Biochemist: The target is a DUF4333 domain-containing protein from Actinomycetes, and the binder is a nanobody. Residues are counted straight along each chain.

Target sequence: MSADSLEDQLADALEKDVGQRPDKVECSGDLEGEVGAEQRCSLTAGPDELGVDVTVTEVDGTDVDFDYVVDQMP

Starting nanobody sequence: EVQLVESGGGLVQAGGSLRLFCAASGFKVRYLDMAWLRQAPGKRREWVALIDNRGRTYYADSVKDRFTISRDNAKNTVSLQMNSLKPEDTAIYFCARYWFRRIDLWGQGTQVTVSS

Predicted starting complex, target first:
């Protein structure tokens, strides 16, 4: 999964799961299509920025499912 | 669309126990830091307990070892078990969520009254 696709999918997931879409999502790189693969992203909302750890939970062909944990404490 | 609703408050004798519940809708509690705060008449709101999005728990000194915060991701609820209650615990208890290091959502609160 490309970084751009991950950024979009993570923003969509946050809107669904949190009820708010961040102003910006930036990921450090692509997310490999392998269970347990990890990627680091950041979220921006106004002046604030938080990190996010992304982990692949399931792979079905080209479909990659992931979970995430948002760093709420620096 | 996002909402928190507290329940489980009531009148209890000192030394008793009570369990509060917080039901969330429009978002999933597993992704956020969740907290209980309380406000006694004439006092500022004070922090009581927090469960972070990794499951770690934190308590104010005044309630430590007496109160337990927990989260049920399947039911999308947060609860506060309150044991060894004291009259000083009398307050309106609020469930809150943290987003971007700030509380951005409160419930309406549930009254807890501890009689001597």
């Amino acid at each position: 999964m490309s970084a751009d696709s991950l950024e979009d999918q993570l923003a969509d997931a946050l809107e669904k799961d949190v009820g708010q879409r961040p102003d910006k999502v930036e990921c450090s790189g692509d997310l490999e299509g392998e269970v347990g693969a990890e990627q680091r992203c950041s979220l921006t909302a106004g002046p604030d920025e938080l990190g996010v750890d992304v982990t692949v939970t399931e792979v079905d062909g080209t479909d990659v499912d992931f979970d995430y944990v948002v760093d709420q404490m620096p | 669309e996002v909402q928190l609703v507290e329940s489980g408050g009531g009148l209890v004798q000192a030394g008793g126990s009570l369990r509060l519940f917080c039901a969330a809708s429009g978002f999933k509690v597993r992704y956020l830091d969740m907290a209980w705060l309380r406000q006694a008449p004439g006092k500022r709101r004070e922090w009581v307990a927090l469960i972070d999005n990794r499951g770690r728990t934190y308590y104010a000194d005044s309630v430590k070892d007496r109160f337990t915060i927990s989260r049920d991701n399947a039911k999308n609820t947060v609860s506060l078990q309150m044991n060894s209650l004291k009259p000083e615990d009398t307050a309106i208890y609020f469930c809150a969520r943290y987003w971007f290091r700030r509380i951005d959502l409160w419930g309406q609160g549930t009254q807890v009254t501890v009689s001597s």

Structural biologist: Everything said here about structure or binding comes from computation, not from experiments at the bench.

Biochemist: Start with R54D in CDR2, which swaps a positive side chain for a negative one. How does that mutant do?

Structural biologist: R54D is predicted to diminish binding, so the starting design remains the current lead. In that design, the binder's R54 forms salt bridges with the target's D53 and D71 and packs against V69. The model can't place the mutant reliably, so its new contacts are unknown. The likely problem is charge: an aspartate would face two acids where the arginine paired with them.

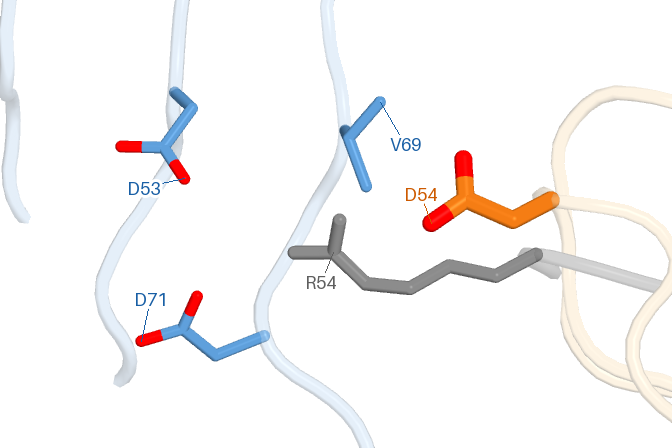
R54D, with the old side chain in gray, the new one in orange and the target's D53, V69 and D71 in blue. These views use one predicted model apiece and draw its polar contacts as dashes; the text counts only contacts that most of the models share.

Biochemist: Next is a mutant with four mutations: R30H and L32I in CDR1, N53Y in CDR2 and R102G in CDR3. What happens to the set?

Structural biologist: Together they are predicted to diminish binding, and the starting design stays in the lead. There, R30 forms a salt bridge with the target's D67, L32 packs on V18, and the N53 side chain hydrogen-bonds to the backbone of V70. R102 makes only slight contact with D48. The mutant has no trustworthy modelled placement, and with four mutations at once, the loss can't be pinned on any one of them.

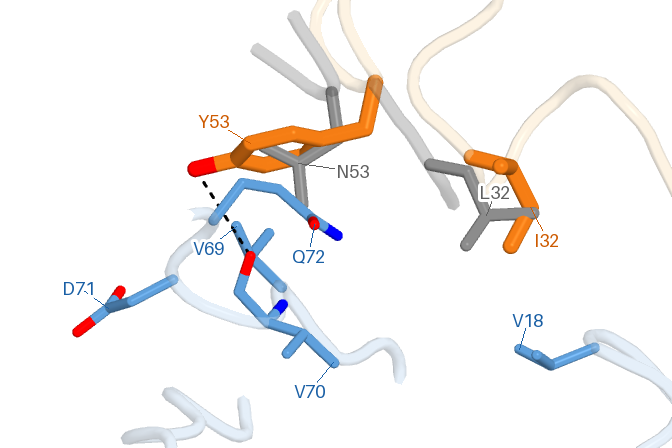
L32I and N53Y, shown with the target's V18, V69, V70, D71 and Q72.

Biochemist: Now a single mutation in CDR3, R101T, which trades a long, charged side chain for a short, polar one. Does it help or hurt?

Structural biologist: It is expected to diminish binding, and the current lead doesn't change. R101 packs against the target's P74 in the lead. Threonine has less side chain to offer there, which may contribute, but the mutant's pose is too uncertain to show what replaces that contact.

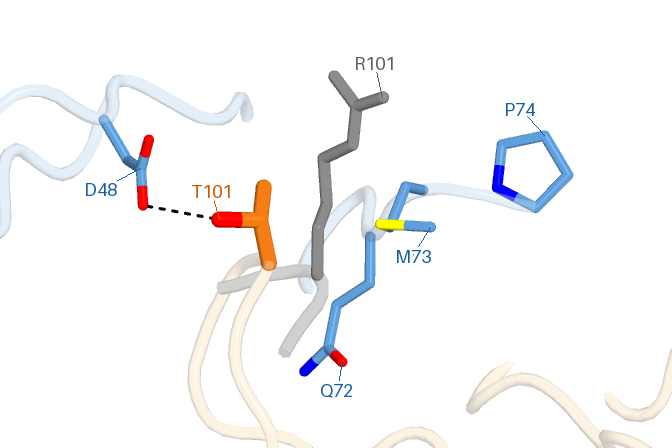
R101T, shown with the target's D48, Q72, M73 and P74.

Biochemist: What about D52N in CDR2? It removes a negative charge and barely alters the size.

Structural biologist: D52N leaves predicted binding about where it was, so it isn't carried forward. Neither D52 nor N52 has a steady contact with the target, which fits the flat result. The neighboring R54 loses its modelled salt bridge with the target's D71, yet that has no clear effect on the prediction.

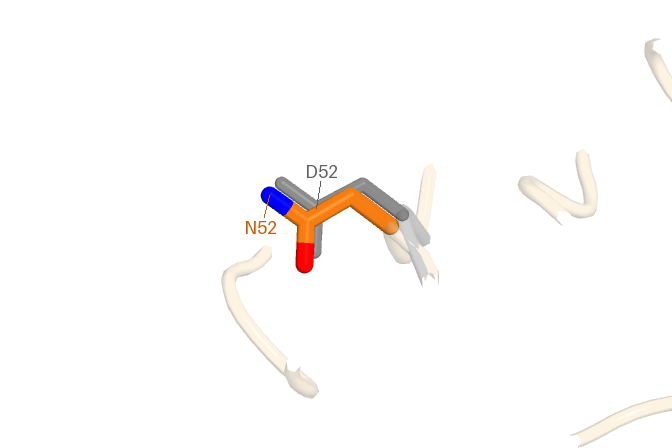
D52N, with no target residue close enough to be drawn.

Biochemist: The next mutant combines D52N with L32F and D33N in CDR1 and R54N in CDR2. How does it compare with the starting design?

Structural biologist: The combination is predicted to diminish binding, and the starting design is still the current lead. In the lead, L32 packs on the target's V18, D33 packs on Q72, and R54 has its salt bridges with D53 and D71. The mutant isn't placed with confidence. Losing the positive charge of R54 is a plausible contributor, but the set doesn't separate the four effects.

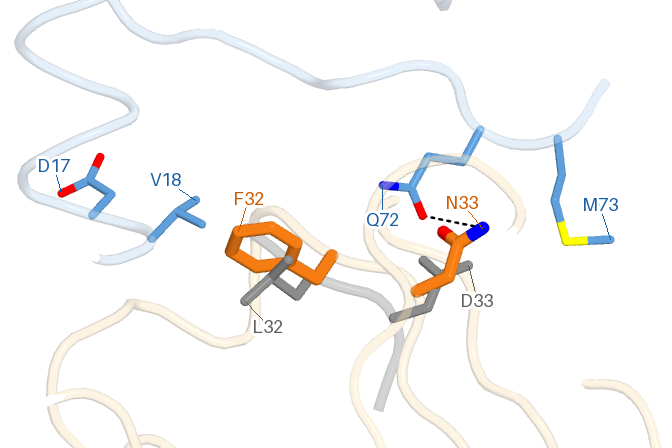
L32F and D33N, shown with the target's D17, V18, Q72 and M73.

Biochemist: Turn to position 31 in CDR1. Y31D replaces an aromatic ring with a small acid. What is the prediction?

Structural biologist: Y31D is predicted to diminish binding, so the lead is unchanged. Y31 packs on the target's D17 and Y68 and hydrogen-bonds to D67. The mutant's own contacts can't be read from an unreliable pose, but a negative side chain near two target acids would probably be repelled.

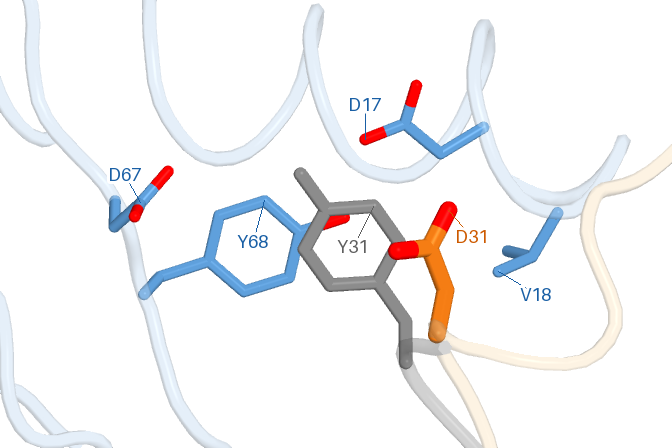
Y31D, shown with the target's D17, V18, D67 and Y68.

Biochemist: Then R101F in CDR3, where a charged side chain becomes a bulky aromatic one?

Structural biologist: That mutation makes little difference to predicted binding, and the starting design is kept. R101 packs on the target's P74, while F101 packs on D48, L50 and M73. One greasy patch seems to stand in for another contact. Elsewhere, the binder's K28 no longer sits close to the like-charged K16 of the target, though that brings no visible gain.

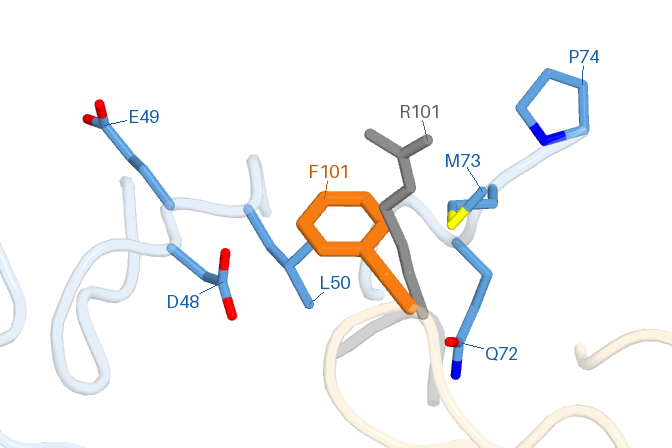
R101F, shown with the target's D48, E49, L50, Q72, M73 and P74.

Biochemist: Back at position 31, Y31K puts a long, positive side chain in place of tyrosine. How does this mutant fare?

Structural biologist: Y31K is predicted to boost binding, and it becomes the current lead. Like Y31, K31 packs on the target's D17 and Y68. It also exchanges the hydrogen bond to D67 for a salt bridge and adds a side-chain hydrogen bond to the backbone of Y68. A positive charge probably suits this acidic spot better than a neutral ring.

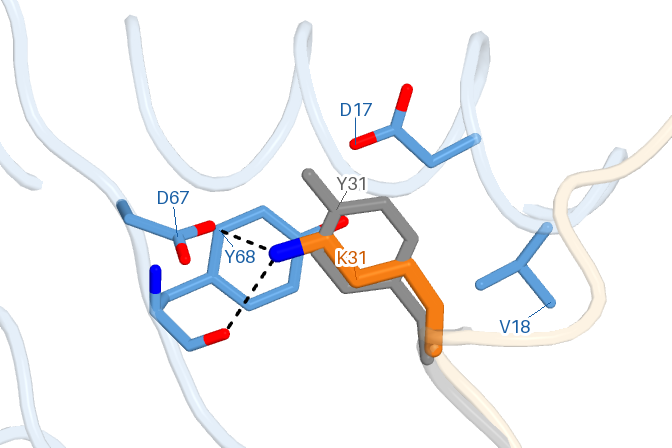
Y31K, shown with the target's D17, V18, D67 and Y68.

Biochemist: On top of K31, consider G26A, L32F and D33K in CDR1 with N53P in CDR2. What becomes of that mutant?

Structural biologist: It is predicted to diminish binding greatly, so the K31 mutant remains the lead. In it, G26 only grazes the target's K16, V18 and G19, L32 packs on V18, D33 packs on Q72, and N53's side chain hydrogen-bonds to the backbone of V70. Proline can't offer that side-chain hydrogen bond, which may be part of the loss. The pose is unreliable, however, and the four mutations can't be told apart.

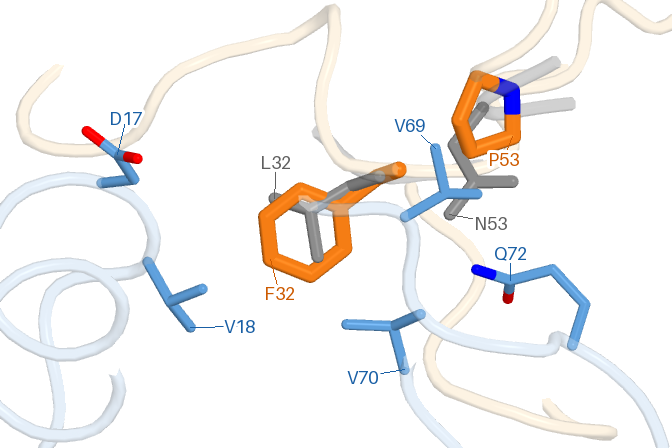
L32F and N53P, shown with the target's D17, V18, V69, V70 and Q72.

Biochemist: Another set of four: D33N in CDR1, D52N in CDR2, and W99Y and R102E in CDR3. Where does it land?

Structural biologist: This mutant is predicted to boost binding by a wide margin and takes over as the current lead. N33 still packs on the target's Q72 and adds a side-chain hydrogen bond to the backbone of M73. N52, formerly D52 with no steady contact, now hydrogen-bonds to the backbone of P74. W99 packed on V18 and hydrogen-bonded to Q20; Y99 packs on V18, Q20 and A45. E102 has no steady contact, much as R102 had very little. The new polar contacts may help, but the gain belongs to the set until single mutations say more.

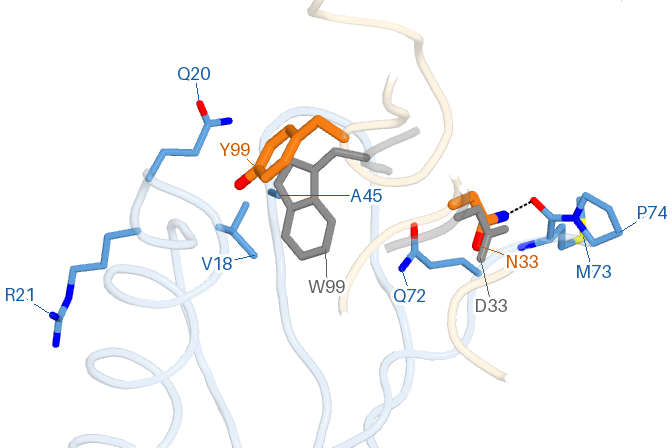
D33N and W99Y, shown with the target's V18, Q20, R21, A45, Q72, M73 and P74.

Biochemist: Now F100Y in CDR3, which keeps the ring and adds a hydroxyl. What does that do to the new lead?

Structural biologist: F100Y is predicted to boost binding further, and it is carried forward. Both side chains pack on the target's L43, A45, L50 and V70. With Y100, the backbones of Y98 and Y100 hydrogen-bond to Q72, while a similar bond from K31's backbone is lost. The ring's packing is largely kept, so the rearranged bonds around Q72 may account for the gain.

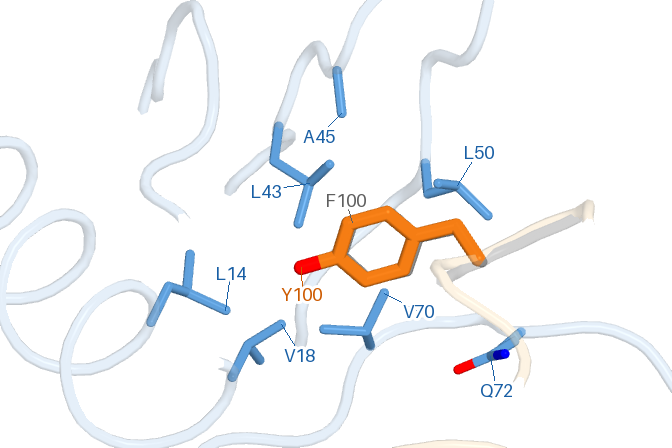
F100Y, shown with the target's L14, V18, L43, A45, L50, V70 and Q72.

Biochemist: R54D can be tried again, this time in the current lead. What is the outcome here?

Structural biologist: R54D is predicted to diminish binding severely, and the Y100 mutant stays in the lead. R54 again has salt bridges with the target's D53 and D71 and packs on V69. This time the mutant's contacts can be read: D54 packs on Q72 instead, and N33 loses its contacts with Q72 and M73. Opposite charge next to those acids is the simplest explanation for the preference for arginine.

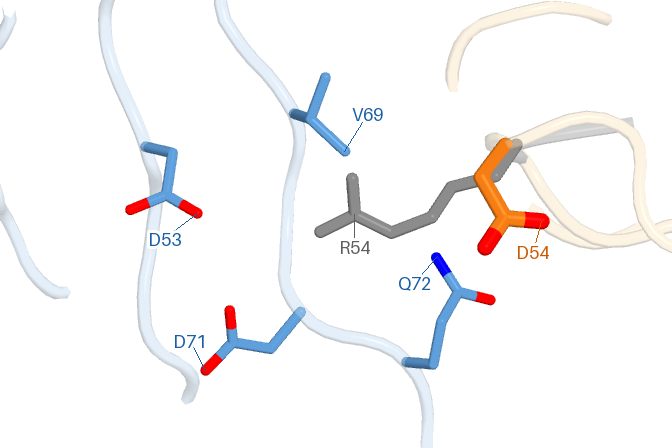
R54D in the later lead, shown with the target's D53, V69, D71 and Q72.

Biochemist: And R97T, at the start of the CDR3 contacts?

Structural biologist: Predicted binding drops steeply, so R97 is kept. Its side chain hydrogen-bonds to the backbone of the target's V18. Threonine is also polar but much shorter, and perhaps can't reach the same partner. With no dependable pose for the mutant, that remains a guess.

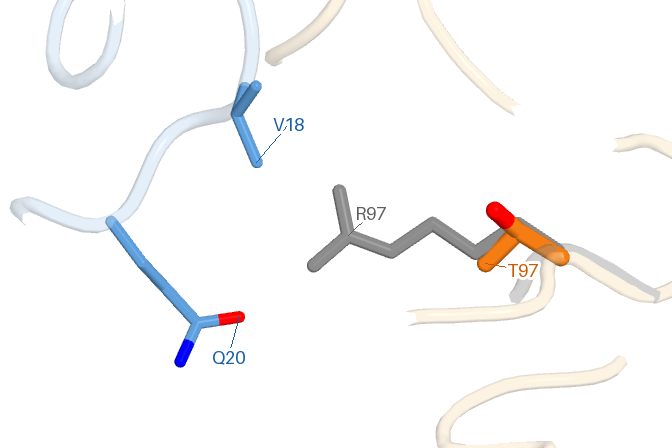
R97T, laid onto the earlier design's pose, with the target's V18 and Q20.

Biochemist: N33D in CDR1 restores the starting residue at that one position. Does the current lead notice?

Structural biologist: It does: N33D is predicted to diminish binding, and N33 stays. N33 packs on the target's Q72, and its side chain hydrogen-bonds to the backbone of M73. D33 still packs on Q72 and bonds to it through its own backbone, but the M73 bond is gone, as are contacts from L50, N52 and Y58 to P74. A neutral side chain seems preferable to an acidic one here, so D33N probably contributed to the earlier four-mutation gain.

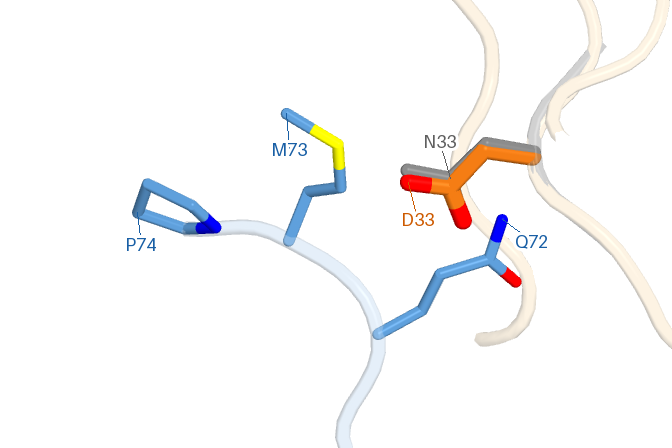
N33D, shown with the target's Q72, M73 and P74.

Biochemist: What if N53 in CDR2 loses its side chain altogether, as in N53G?

Structural biologist: N53G is predicted to diminish binding heavily, leaving the lead as it was. N53's side chain hydrogen-bonds to the backbone of the target's V70, and G53 has no steady contact. Glycine simply has no side chain to make that bond. N52's bond to P74 and Y98's backbone bond to Q72 also vanish, while Y100 newly packs on Q72.

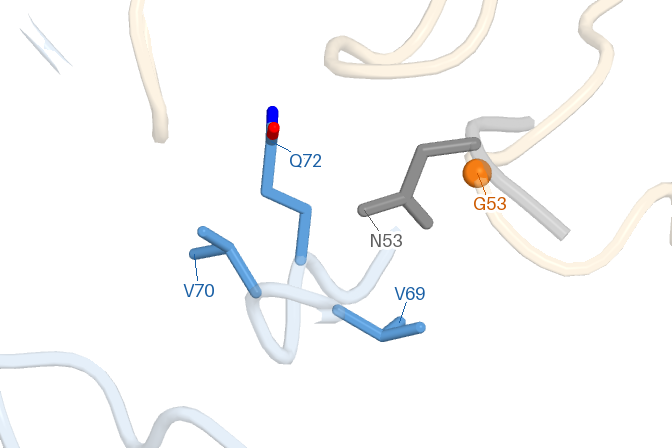
N53G, shown with the target's V69, V70 and Q72.

Biochemist: Y99W tests the other residue that had a different ring in the starting design. How does it do alone?

Structural biologist: Y99W is predicted to diminish binding by a large amount, and Y99 is retained. Y99 packs on the target's V18, Q20 and A45; W99 keeps V18 and Q20 but not A45. The backbone bond from Y98 to Q72 disappears too. The larger ring may fit less well in this setting, which suggests that W99Y also helped the earlier set.

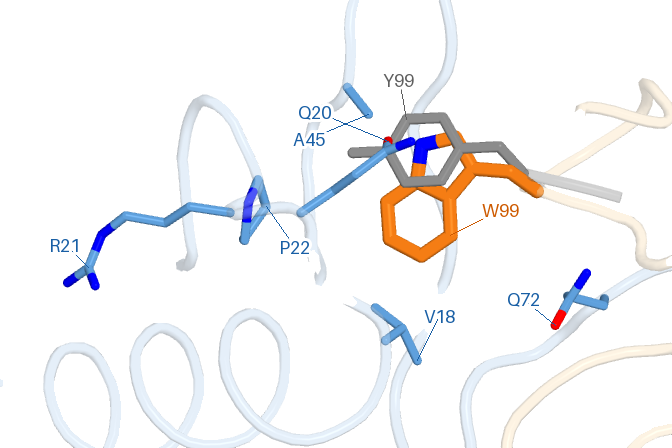
Y99W, shown with the target's V18, Q20, R21, P22, A45 and Q72.

Biochemist: Here is a wider change: F27L in CDR1, N52F and N53R in CDR2, and Y100F in CDR3. What is the verdict?

Structural biologist: Together these mutations are predicted to diminish binding drastically, so none is adopted. The lead has F27 packing on the target's V18, side-chain hydrogen bonds from N52 to the backbone of P74 and from N53 to that of V70, and Y100 packing on L43, A45, L50 and V70. Replacing two asparagines may cost polar contacts, but the mutant isn't placed reliably and the blame can't be divided.

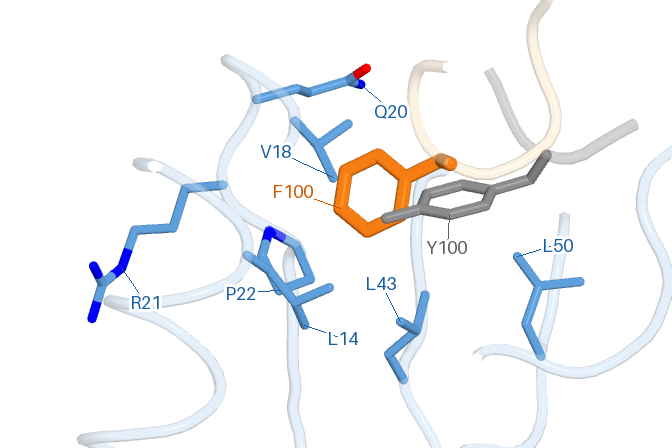
Y100F, shown with the target's L14, V18, Q20, R21, P22, L43 and L50.

Biochemist: R101T returns, now in the current lead. Is the answer the same as in the starting design?

Structural biologist: No: here R101T leaves predicted binding nearly unchanged, and the lead keeps R101. In this lead, R101 packs on the target's D48 and forms a salt bridge with it. T101 still packs on D48 and makes a hydrogen bond instead. A smaller polar side chain can apparently serve here. Why the starting design was more sensitive isn't clear from the contacts.

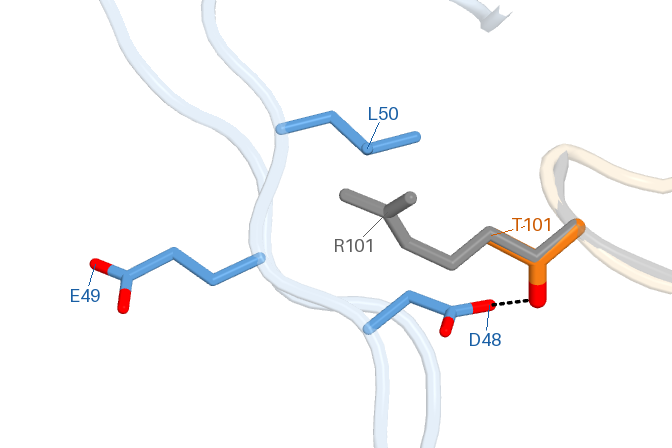
R101T in the later lead, shown with the target's D48, E49 and L50.

Biochemist: Finally, Y100V in CDR3 trades the aromatic ring for a small, greasy side chain. What follows?

Structural biologist: Y100V is predicted to diminish binding strongly, so Y100 stays. The backbone bond to the target's Q72 survives, and V100 packs on D48 and L50, but the packing on L43, A45 and V70 is lost. Being greasy is apparently not enough; valine is probably too small to cover that patch.

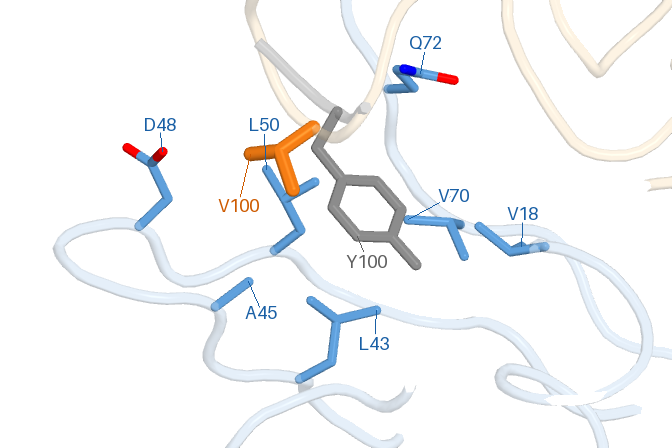
Y100V, shown with the target's V18, L43, A45, D48, L50, V70 and Q72.

Biochemist: Which design is best overall, and how does it differ from the start?

Structural biologist: The best is the mutant that gained F100Y. It carries Y31K, D33N, D52N, W99Y, F100Y and R102E, and its predicted binding is far better than that of the starting design.

Final nanobody sequence: EVQLVESGGGLVQAGGSLRLFCAASGFKVRKLNMAWLRQAPGKRREWVALINNRGRTYYADSVKDRFTISRDNAKNTVSLQMNSLKPEDTAIYFCARYYYREIDLWGQGTQVTVSS

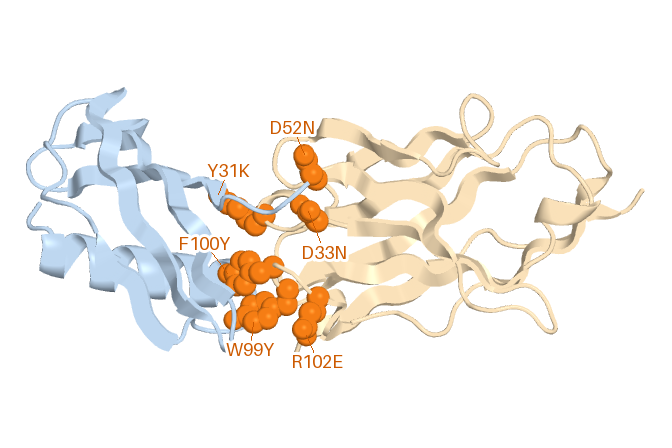
The whole final complex, with the target in pale blue, the binder in pale orange and the side chains that differ from the start as orange spheres.

Biochemist: So what does this target want from a binder?

Structural biologist: The predictions favor positive side chains facing its acids. R54 sits between D53 and D71, and aspartate there does worse in both designs tried. At position 31, lysine beats tyrosine beside D17 and D67, and aspartate does worse than tyrosine. R30 also pairs with D67, but it was changed only within a set, so its importance is less certain.

The greasy patch of L43, A45, L50 and V70 favors a large aromatic ring at position 100: tyrosine over phenylalanine, and either over a residue as small as valine. Beside V18, Q20 and A45, position 99 favors tyrosine over tryptophan in the later design. F27 and L32 pack on V18, but neither was tested alone.

Along V70 to P74, short neutral polar side chains do well. N53 should keep its side chain, and N33 is preferred to aspartate. N52 gains a contact with P74, but D52N alone changed little in the starting design, and its share of the later gain is unknown. R97, which bonds to the backbone of V18, is also worth keeping over threonine.

Position 101 is more forgiving: phenylalanine was neutral in the starting design and threonine in the later one, though threonine did worse at first. The value of R102E remains unresolved.

What to avoid, then, is acid at 31, 33 or 54, a missing side chain at 53, and a small residue at 100.